The binder covers a mostly helical surface of the target, a nuclease from an unclassified Caudoviricetes virus. One stretch of this surface mixes nonpolar and charged side chains, and another runs through a short loop and a helix to the end of the chain.

Target sequence: MTARFYPAQVVRWLDGDTLEVDIDQGFNGRQREHVRLLDYDAPESHQPLHDAATARAEELAPIGAWVTLESHKNSARSFIRWLGRIHLDDGRDVAKVLEAEGLTKAVALKLQL

Starting binder, an 85-residue minibinder: QKRKVSVKELLATAKEVGKENPKVNALLATLVVQYALKGLTKIEDLFSEENIKKIEKRISSWSEKEKKEGYKLVKRFKKKLKRLQ

Predicted complex (target, then binder):
């Protein structure tokens, strides 16, 4: 499986595991895509940690921030949601930070929240 | 005389305190989750030296206005939890 890397600018977070980005392709060739983060499930919208996970993602990669999008699939087409990872300038992976902080669907279930 | 404050009550209090401040909401929720995962039961453990350092580290990256509001809200959170006991 070959990963591809793109400079991208955060448009918004839909929740802790899904965001919208502008992928910079030069010459005003920006492509707006939805990205689902790999290996991370954010708390569901009815779970009490949902808003906290979204807020933390927004703090790590705020609207307008430049990030590196790591794409793992042929999800470059506009009809298919991209699957990948968001890397920050300091080298952190957003999903890994959220997972380590316990802002996950699994933790919400484990704690019966 | 102190009653046990549940994880649900802790998280609800964190949400209320951070309702208009997403960064504080996330910070407080993370502290409560980690506390619960460790099986801790004393509210004093939420404000351990380790957790105070985490709070300071997280807030240190915020703007000066955000830092001031952040520390105010963290103090409010602690005060509200003591009243729940």
């Amino acid at each position: 499986m070959t990963a591809r890397f793109y400079p991208a600018q955060v448009v918004r977070w839909l929740d802790g595991d899904t965001l919208e980005v502008d992928i910079d392709q030069g010459f005003n060739g920006r492509q707006r895509e939805h990205v689902r983060l790999l290996d991370y499930d954010a708390p569901e919208s009815h779970q009490p940690l949902h808003d906290a996970a979204t807020a933390r993602a927004e703090e790590l990669a705020p609207i307008g921030a430049w990030v590196t999008l790591e794409s793992h699939k042929n999800s470059a087409r506009s009809f298919i949601r991209w699957l990948g990872r968001i890397h920050l300038d300091d080298g952190r992976d957003v999903a890994k930070v959220l997972e380590a902080e316990g802002l996950t669907k699994a933790v919400a279930l484990k704690l019966q929240l | 005389q102190k009653r046990k404050v549940s994880v649900k009550e802790l998280l609800a209090t964190a949400k209320e305190v951070g309702k208009e401040n997403p960064k504080v909401n996330a910070l407080l929720a993370t502290l409560v989750v980690q506390y619960a995962l460790k099986g801790l039961t004393k509210i004093e453990d939420l404000f351990s030296e380790e957790n105070i350092k985490k709070i300071e580290k997280r807030i240190s990256s915020w703007s000066e206005k955000e830092k001031k509001e952040g520390y105010k809200l963290v103090k409010r959170f602690k005060k509200k939890l003591k009243r729940l006991q």

All structures and binding effects here are computed and would need confirming by experiment.

At the start, the binder's helix 2 lies across the target, touching L49, A55, R56, E59, E101, G102, V107, K110 and L111. Its helix 1 meets target P48, L49 and L113, while binder R58 and W62 reach the charged group of target R56, E59 and E101. Every edit is made in the binder, and each design is compared with the template, the best design up to that point.

## Design 1: V33A

The binder carrying V33A is predicted to underperform the template by a wide margin. Binder V33, in helix 2, rests against target L49 and G102, whereas alanine reaches only G102. Neighbouring contacts shift too, with binder L11 losing target L49 and binder A36 losing target L111. Valine's two methyl groups probably fill a nonpolar space that alanine leaves open.

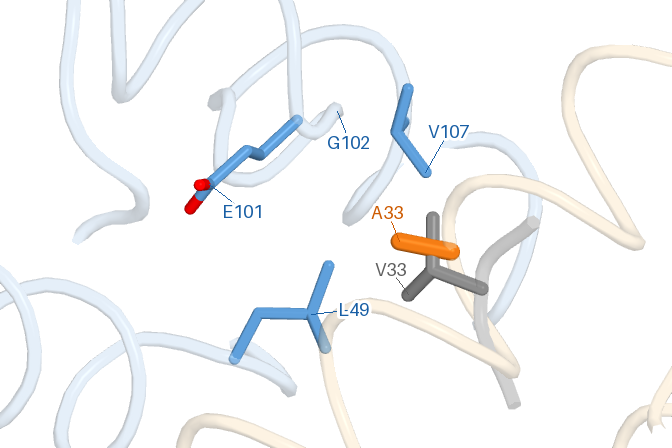
V33A beside target L49, E101, G102 and V107, with the old side chain in gray, the new one in orange and target residues in blue. Each close-up shows one of several predicted models, with close polar atoms joined by dashes; the discussion ignores those that don't recur across predictions.

## Design 2: L11I, V33L, A36P

L11I, V33L and A36P together probably make a much worse binder, by the computed estimate. In the template, binder L11 touches target P48, L49 and L113, and binder V33 and A36 sit on the same nonpolar area. The variant cannot be placed reliably on the target. Proline may distort helix 2, and the other edits reshape packed side chains, but their effects cannot be separated.

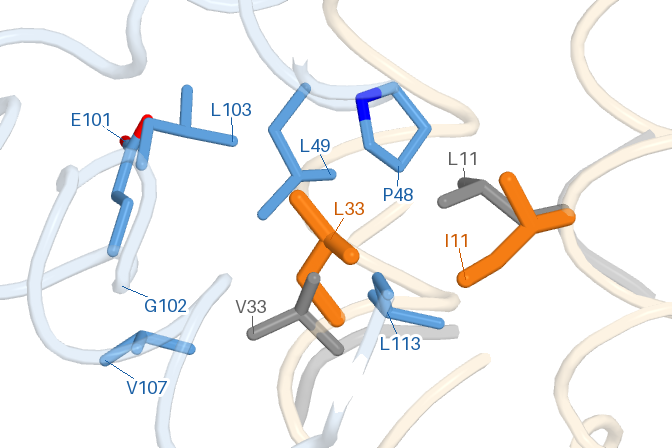
V33L and L11I laid onto the template's pose, near target P48, L49, G102 and L113.

## Design 3: N25Y, S60G, K80E

With N25Y, S60G and K80E, predicted binding goes up. Binder N25, in helix 2, only grazes target D51 and A52. Tyrosine lies against both and hydrogen-bonds to the backbone of target P48, and binder K8 picks up target Q112. Binder positions 60 and 80 make no lasting contact before or after. The larger side chain at 25 is the most visible explanation, although it is not tested alone. All three edits enter the template.

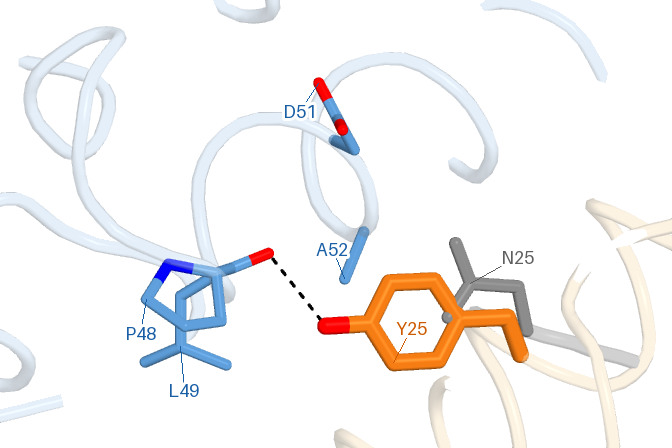
N25Y with target P48, L49, D51 and A52.

## Design 4: L11S, A26S, R58L

In this binder, L11S, A26S and R58L sharply reduce predicted binding. No dependable pose emerges. The serines put hydroxyl groups where binder L11 meets nonpolar target residues and binder A26 meets target R56. Leucine at 58, in helix 4, cannot keep arginine's salt bridge to target E101. Any of these changes could contribute.

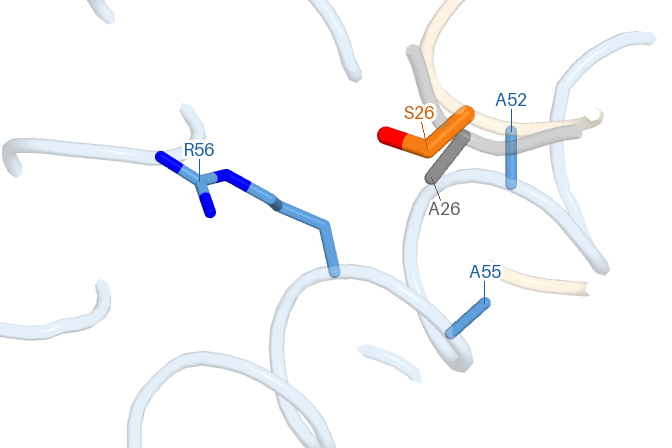
A26S near target A52, A55 and R56.

## Design 5: L10M, V33A

The design with L10M and V33A falls far short of the template in predicted binding. Binder position 10 has no stable contact as either residue. A33 again loses target L49, while binder V7 and L11 lose target L113 and binder Y25 loses its hydrogen bond. New contacts, including a backbone hydrogen bond from binder A36 to target K110, do not appear to compensate. The result agrees with that of V33A alone.

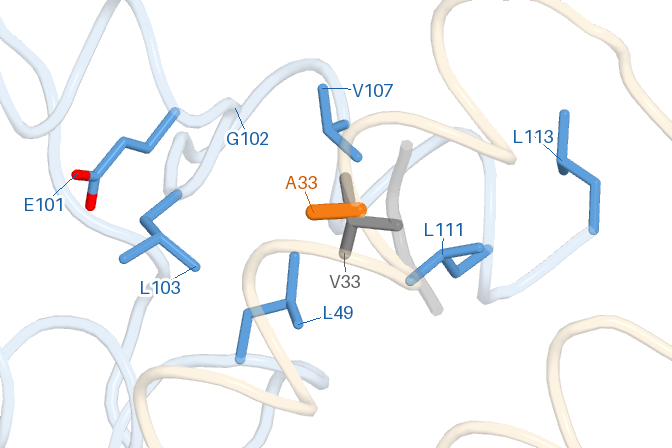
V33A among target L49, G102, V107, L111 and L113.

## Design 6: K23E, Y25K, A36Y

K23E, Y25K and A36Y are computed to give a worse binder. Glutamate at binder position 23 replaces a lysine beside target E59, bringing like charges together. K25 retains target D51 but loses A52 and the hydrogen bond to P48. Y36 adds target K110 to its contact with L111, while the binder's helix 1 loses its hold on target P48 and L113. Charge repulsion and poorer packing are both plausible causes.

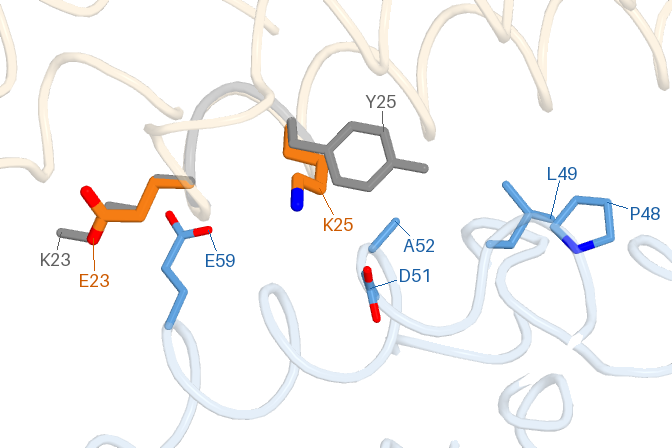
Y25K and K23E with target P48, D51, A52 and E59.

## Design 7: Y71W

When Y71W is made, modelled binding goes up. Binder position 71, in helix 5, has no sustained contact with the target as tyrosine or tryptophan, so the contacts do not explain the gain. The larger ring might improve packing within the binder. W71 joins the template.

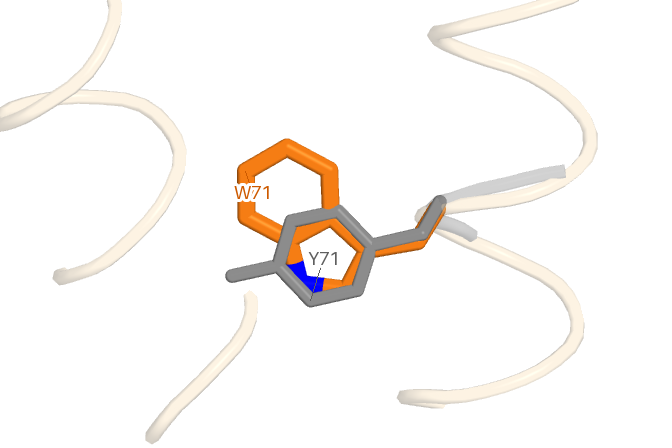
Y71W, with no target residue close enough to be drawn.

## Design 8: K8R, L11M, K23E

The combination of K8R, L11M and K23E greatly reduces expected binding. Binder K8 rests on target Q112, whereas arginine only brushes Q112 and L113. M11 keeps leucine's contacts with target L49 and L113, and E23 again sits by the like-charged target E59. Both designs containing K23E fare worse, which suggests repulsion, but each carries other edits.

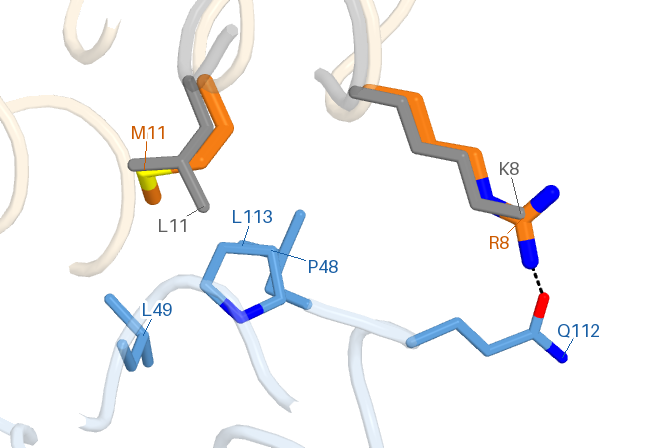
L11M and K8R near target P48, L49, Q112 and L113.

## Design 9: L11Q

The binder carrying L11Q is predicted to perform far below the template. Leucine sits against target L49 and L113, while glutamine makes only glancing contact with P48, L49 and L111. Binder V7 also loses target L113, K8 loses target Q112, and Y25 loses its hydrogen bond. A polar amide seems poorly suited to this leucine-rich patch, and the single edit points to L11 as an anchor for helix 1.

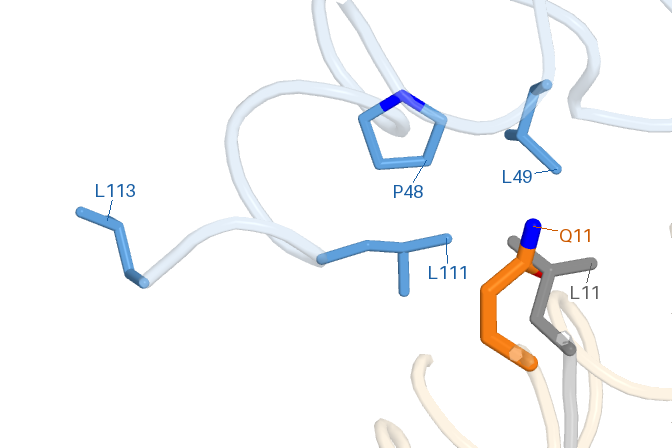
L11Q with target P48, L49, L111 and L113.

## Design 10: Y25M

Y25M is probably a neutral change, according to the prediction. Methionine keeps tyrosine's packing against target D51 and A52 but lacks its hydrogen bond to the P48 backbone. That bond therefore appears dispensable, and covering the two target residues may matter more. The template retains Y25.

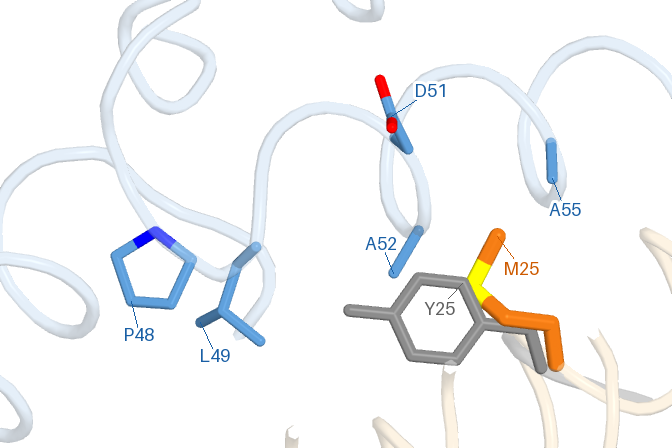
Y25M beside target P48, D51, A52 and A55.

## Design 11: W62P

With W62P, predicted binding stays about the same. Binder W62, in a loop, hydrogen-bonds to target E59, and proline makes no regular contact. Binder Y25 also loses its hydrogen bond, while binder K15 gains a salt bridge to target D51. Either the lost bonds contribute little or the new charge pair offsets them. The template keeps W62.

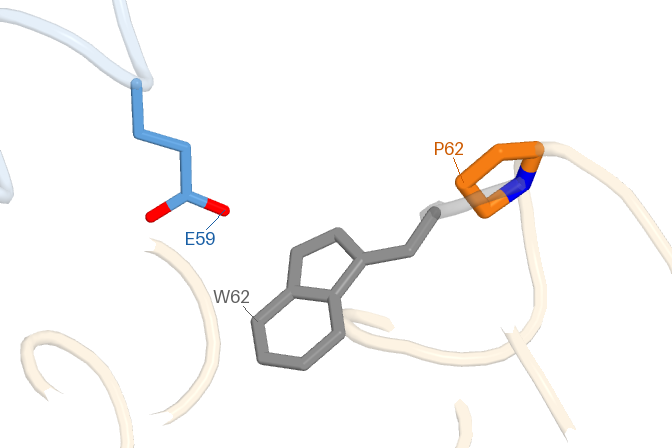
W62P next to target E59.

## Design 12: G60S, W71Y

In this binder, G60S and W71Y cut predicted binding substantially. Both restore starting residues, and neither position holds a contact with the target before or after, which leaves the drop unexplained at the interface. The earlier gain from Y71W alone suggests that losing tryptophan accounts for some of it. The share due to G60S is unknown.

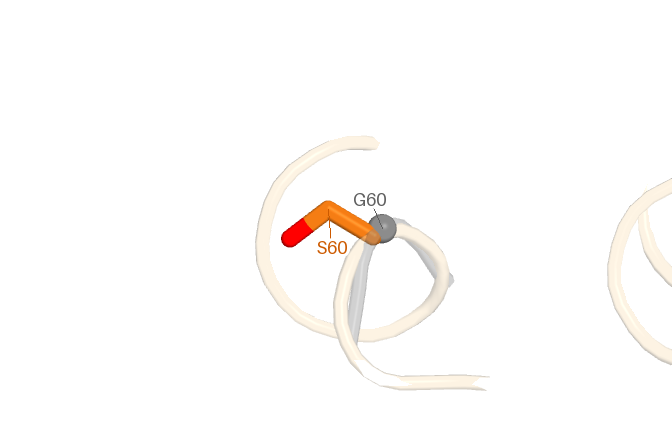
G60S, which has no target residue near enough to draw.

## Design 13: Y25R, A26I

The design with Y25R and A26I is expected to bind far less well than the template. Binder Y25 covers target D51 and A52, and A26 lies against target A55 and R56, but the variant has no reliable pose. Isoleucine may be too bulky where alanine fits close to the target helix. Arginine also adds a positive charge at 25, so neither edit can be singled out.

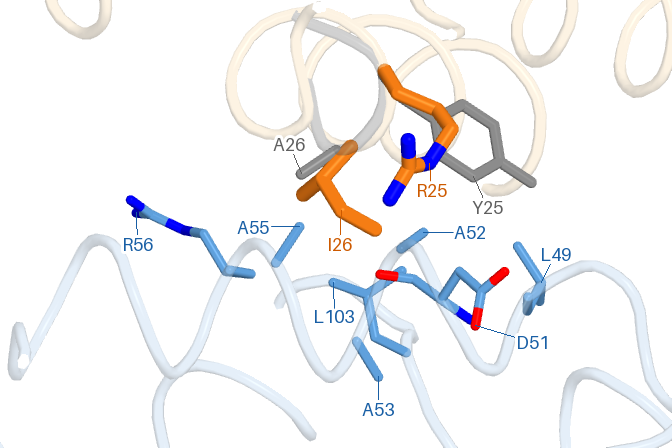
A26I and Y25R overlaid on the template's pose, near target D51, A52, A55 and R56.

## Design 14: I52R, K57S

I52R and K57S are computed to give a better binder. Both positions lie in the binder's helix 4, and neither makes lasting contact with the target in either form. Binder Q34 loses its hydrogen bond to the backbone of target E101, so the contacts offer no reason for the improvement. Both edits are carried into the template.

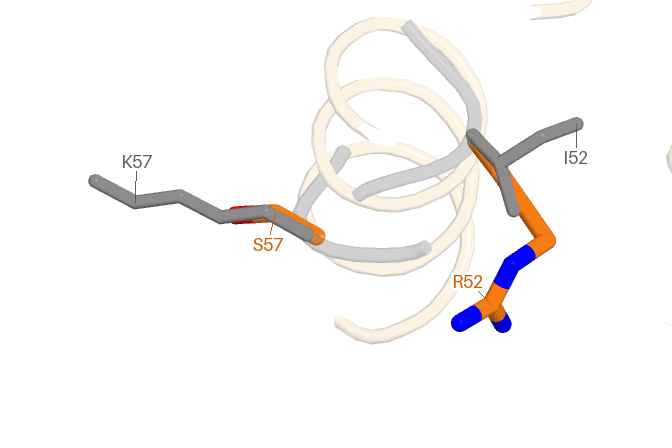
I52R and K57S, with no target residues within drawing range.

## Design 15: T30S, V33T, R58H

With T30S, V33T and R58H, predicted binding goes down steeply. The variant cannot be positioned with confidence. S30 lacks a methyl group of the threonine that rests on target E101, and T33 brings a hydroxyl to the site by target L49 and G102. Histidine, shorter and mostly uncharged, is unlikely to keep the salt bridges that binder R58 makes with target E59 and E101. All three changes may contribute.

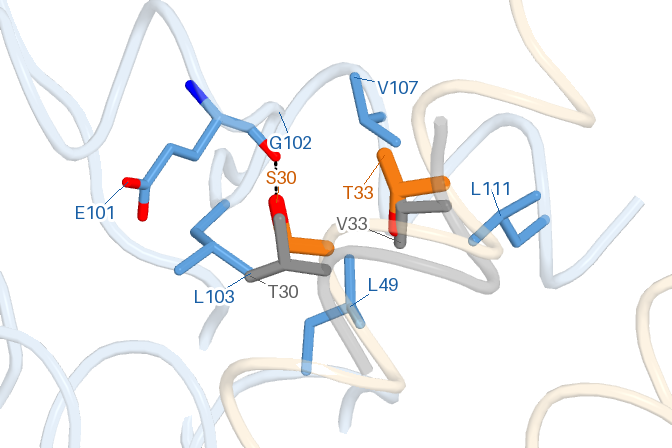
V33T and T30S near target L49, E101, G102 and L103.

## Design 16: V7T, V33S, R52K

In this binder, V7T, V33S and R52K markedly reduce modelled binding. Binder V7 packs against target L113, whereas threonine only skims L111. S33 keeps target G102 and hydrogen-bonds to the E101 backbone, but loses L49. Binder position 52 stays out of contact. Binder L11 also loses target L113, L37 loses target K110, and Y25 loses its hydrogen bond. The new polar bond apparently cannot make up for these losses.

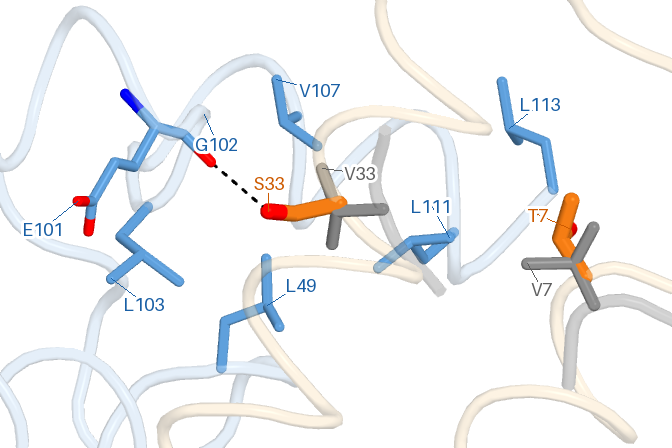
V33S and V7T with target L49, E101, G102, L111 and L113.

## Design 17: Y25L, A26V, Q34E

The binder carrying Y25L, A26V and Q34E underperforms the template by a large predicted margin. L25 keeps target D51 and A52 without the hydrogen bond, as methionine does. V26 touches target A55 and R56 instead of A52 and R56, and E34 loses glutamine's faint contact with target A100 and E101. Binder V7, K23 and L37 lose target L113, E59 and L111, respectively. Valine may displace helix 2, or E34 may be repelled by target E101.

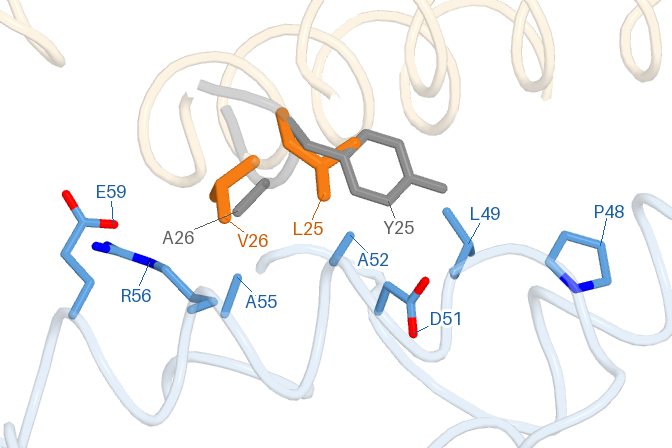
Y25L and A26V beside target D51, A52, A55 and R56.

## What the target favors

The best design overall is design 14, which carries N25Y, I52R, K57S, S60G, Y71W and K80E. It has a confidently modelled interface and is predicted to bind far better than the starting binder.

Final sequence: QKRKVSVKELLATAKEVGKENPKVYALLATLVVQYALKGLTKIEDLFSEENRKKIESRIGSWSEKEKKEGWKLVKRFKKELKRLQ

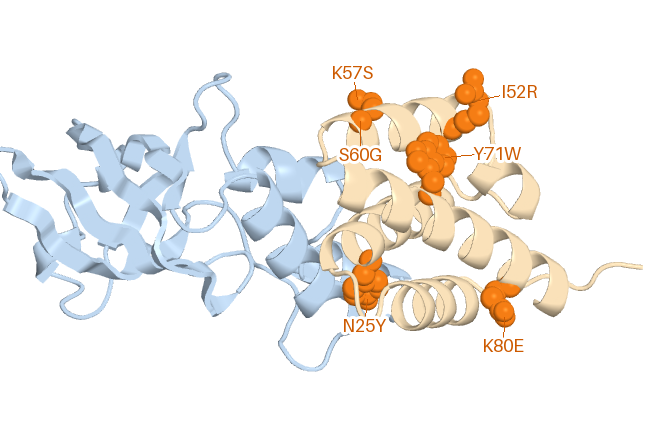
The whole final complex, with the target in pale blue, the binder in pale orange and side chains that differ from the start as orange spheres.

The predictions favor closely fitted nonpolar side chains over target P48, L49, G102, V107, L111 and L113. Binder L11 and V33 have the clearest support, since a single edit at either causes a large predicted loss. Binder V7, A36 and L37 complete this patch. Binder position 25 appears to need a side chain large enough to cover target D51 and A52, with tyrosine and methionine serving about equally.

Evidence from combined edits also favors a small alanine at binder position 26, T30 against target E101, and positive K23 and R58 by the target's acidic E59 and E101. The hydrogen bonds of binder Y25, Q34 and W62 each seem expendable. Away from the interface, the predictions favor W71 and the pair R52 and S57, for reasons the contacts do not reveal.

The changes to avoid, on these predictions, are polar or smaller residues at binder positions 11 and 33 and, less certainly, added bulk at 26, proline within helix 2, and negative charge facing target E59 or E101.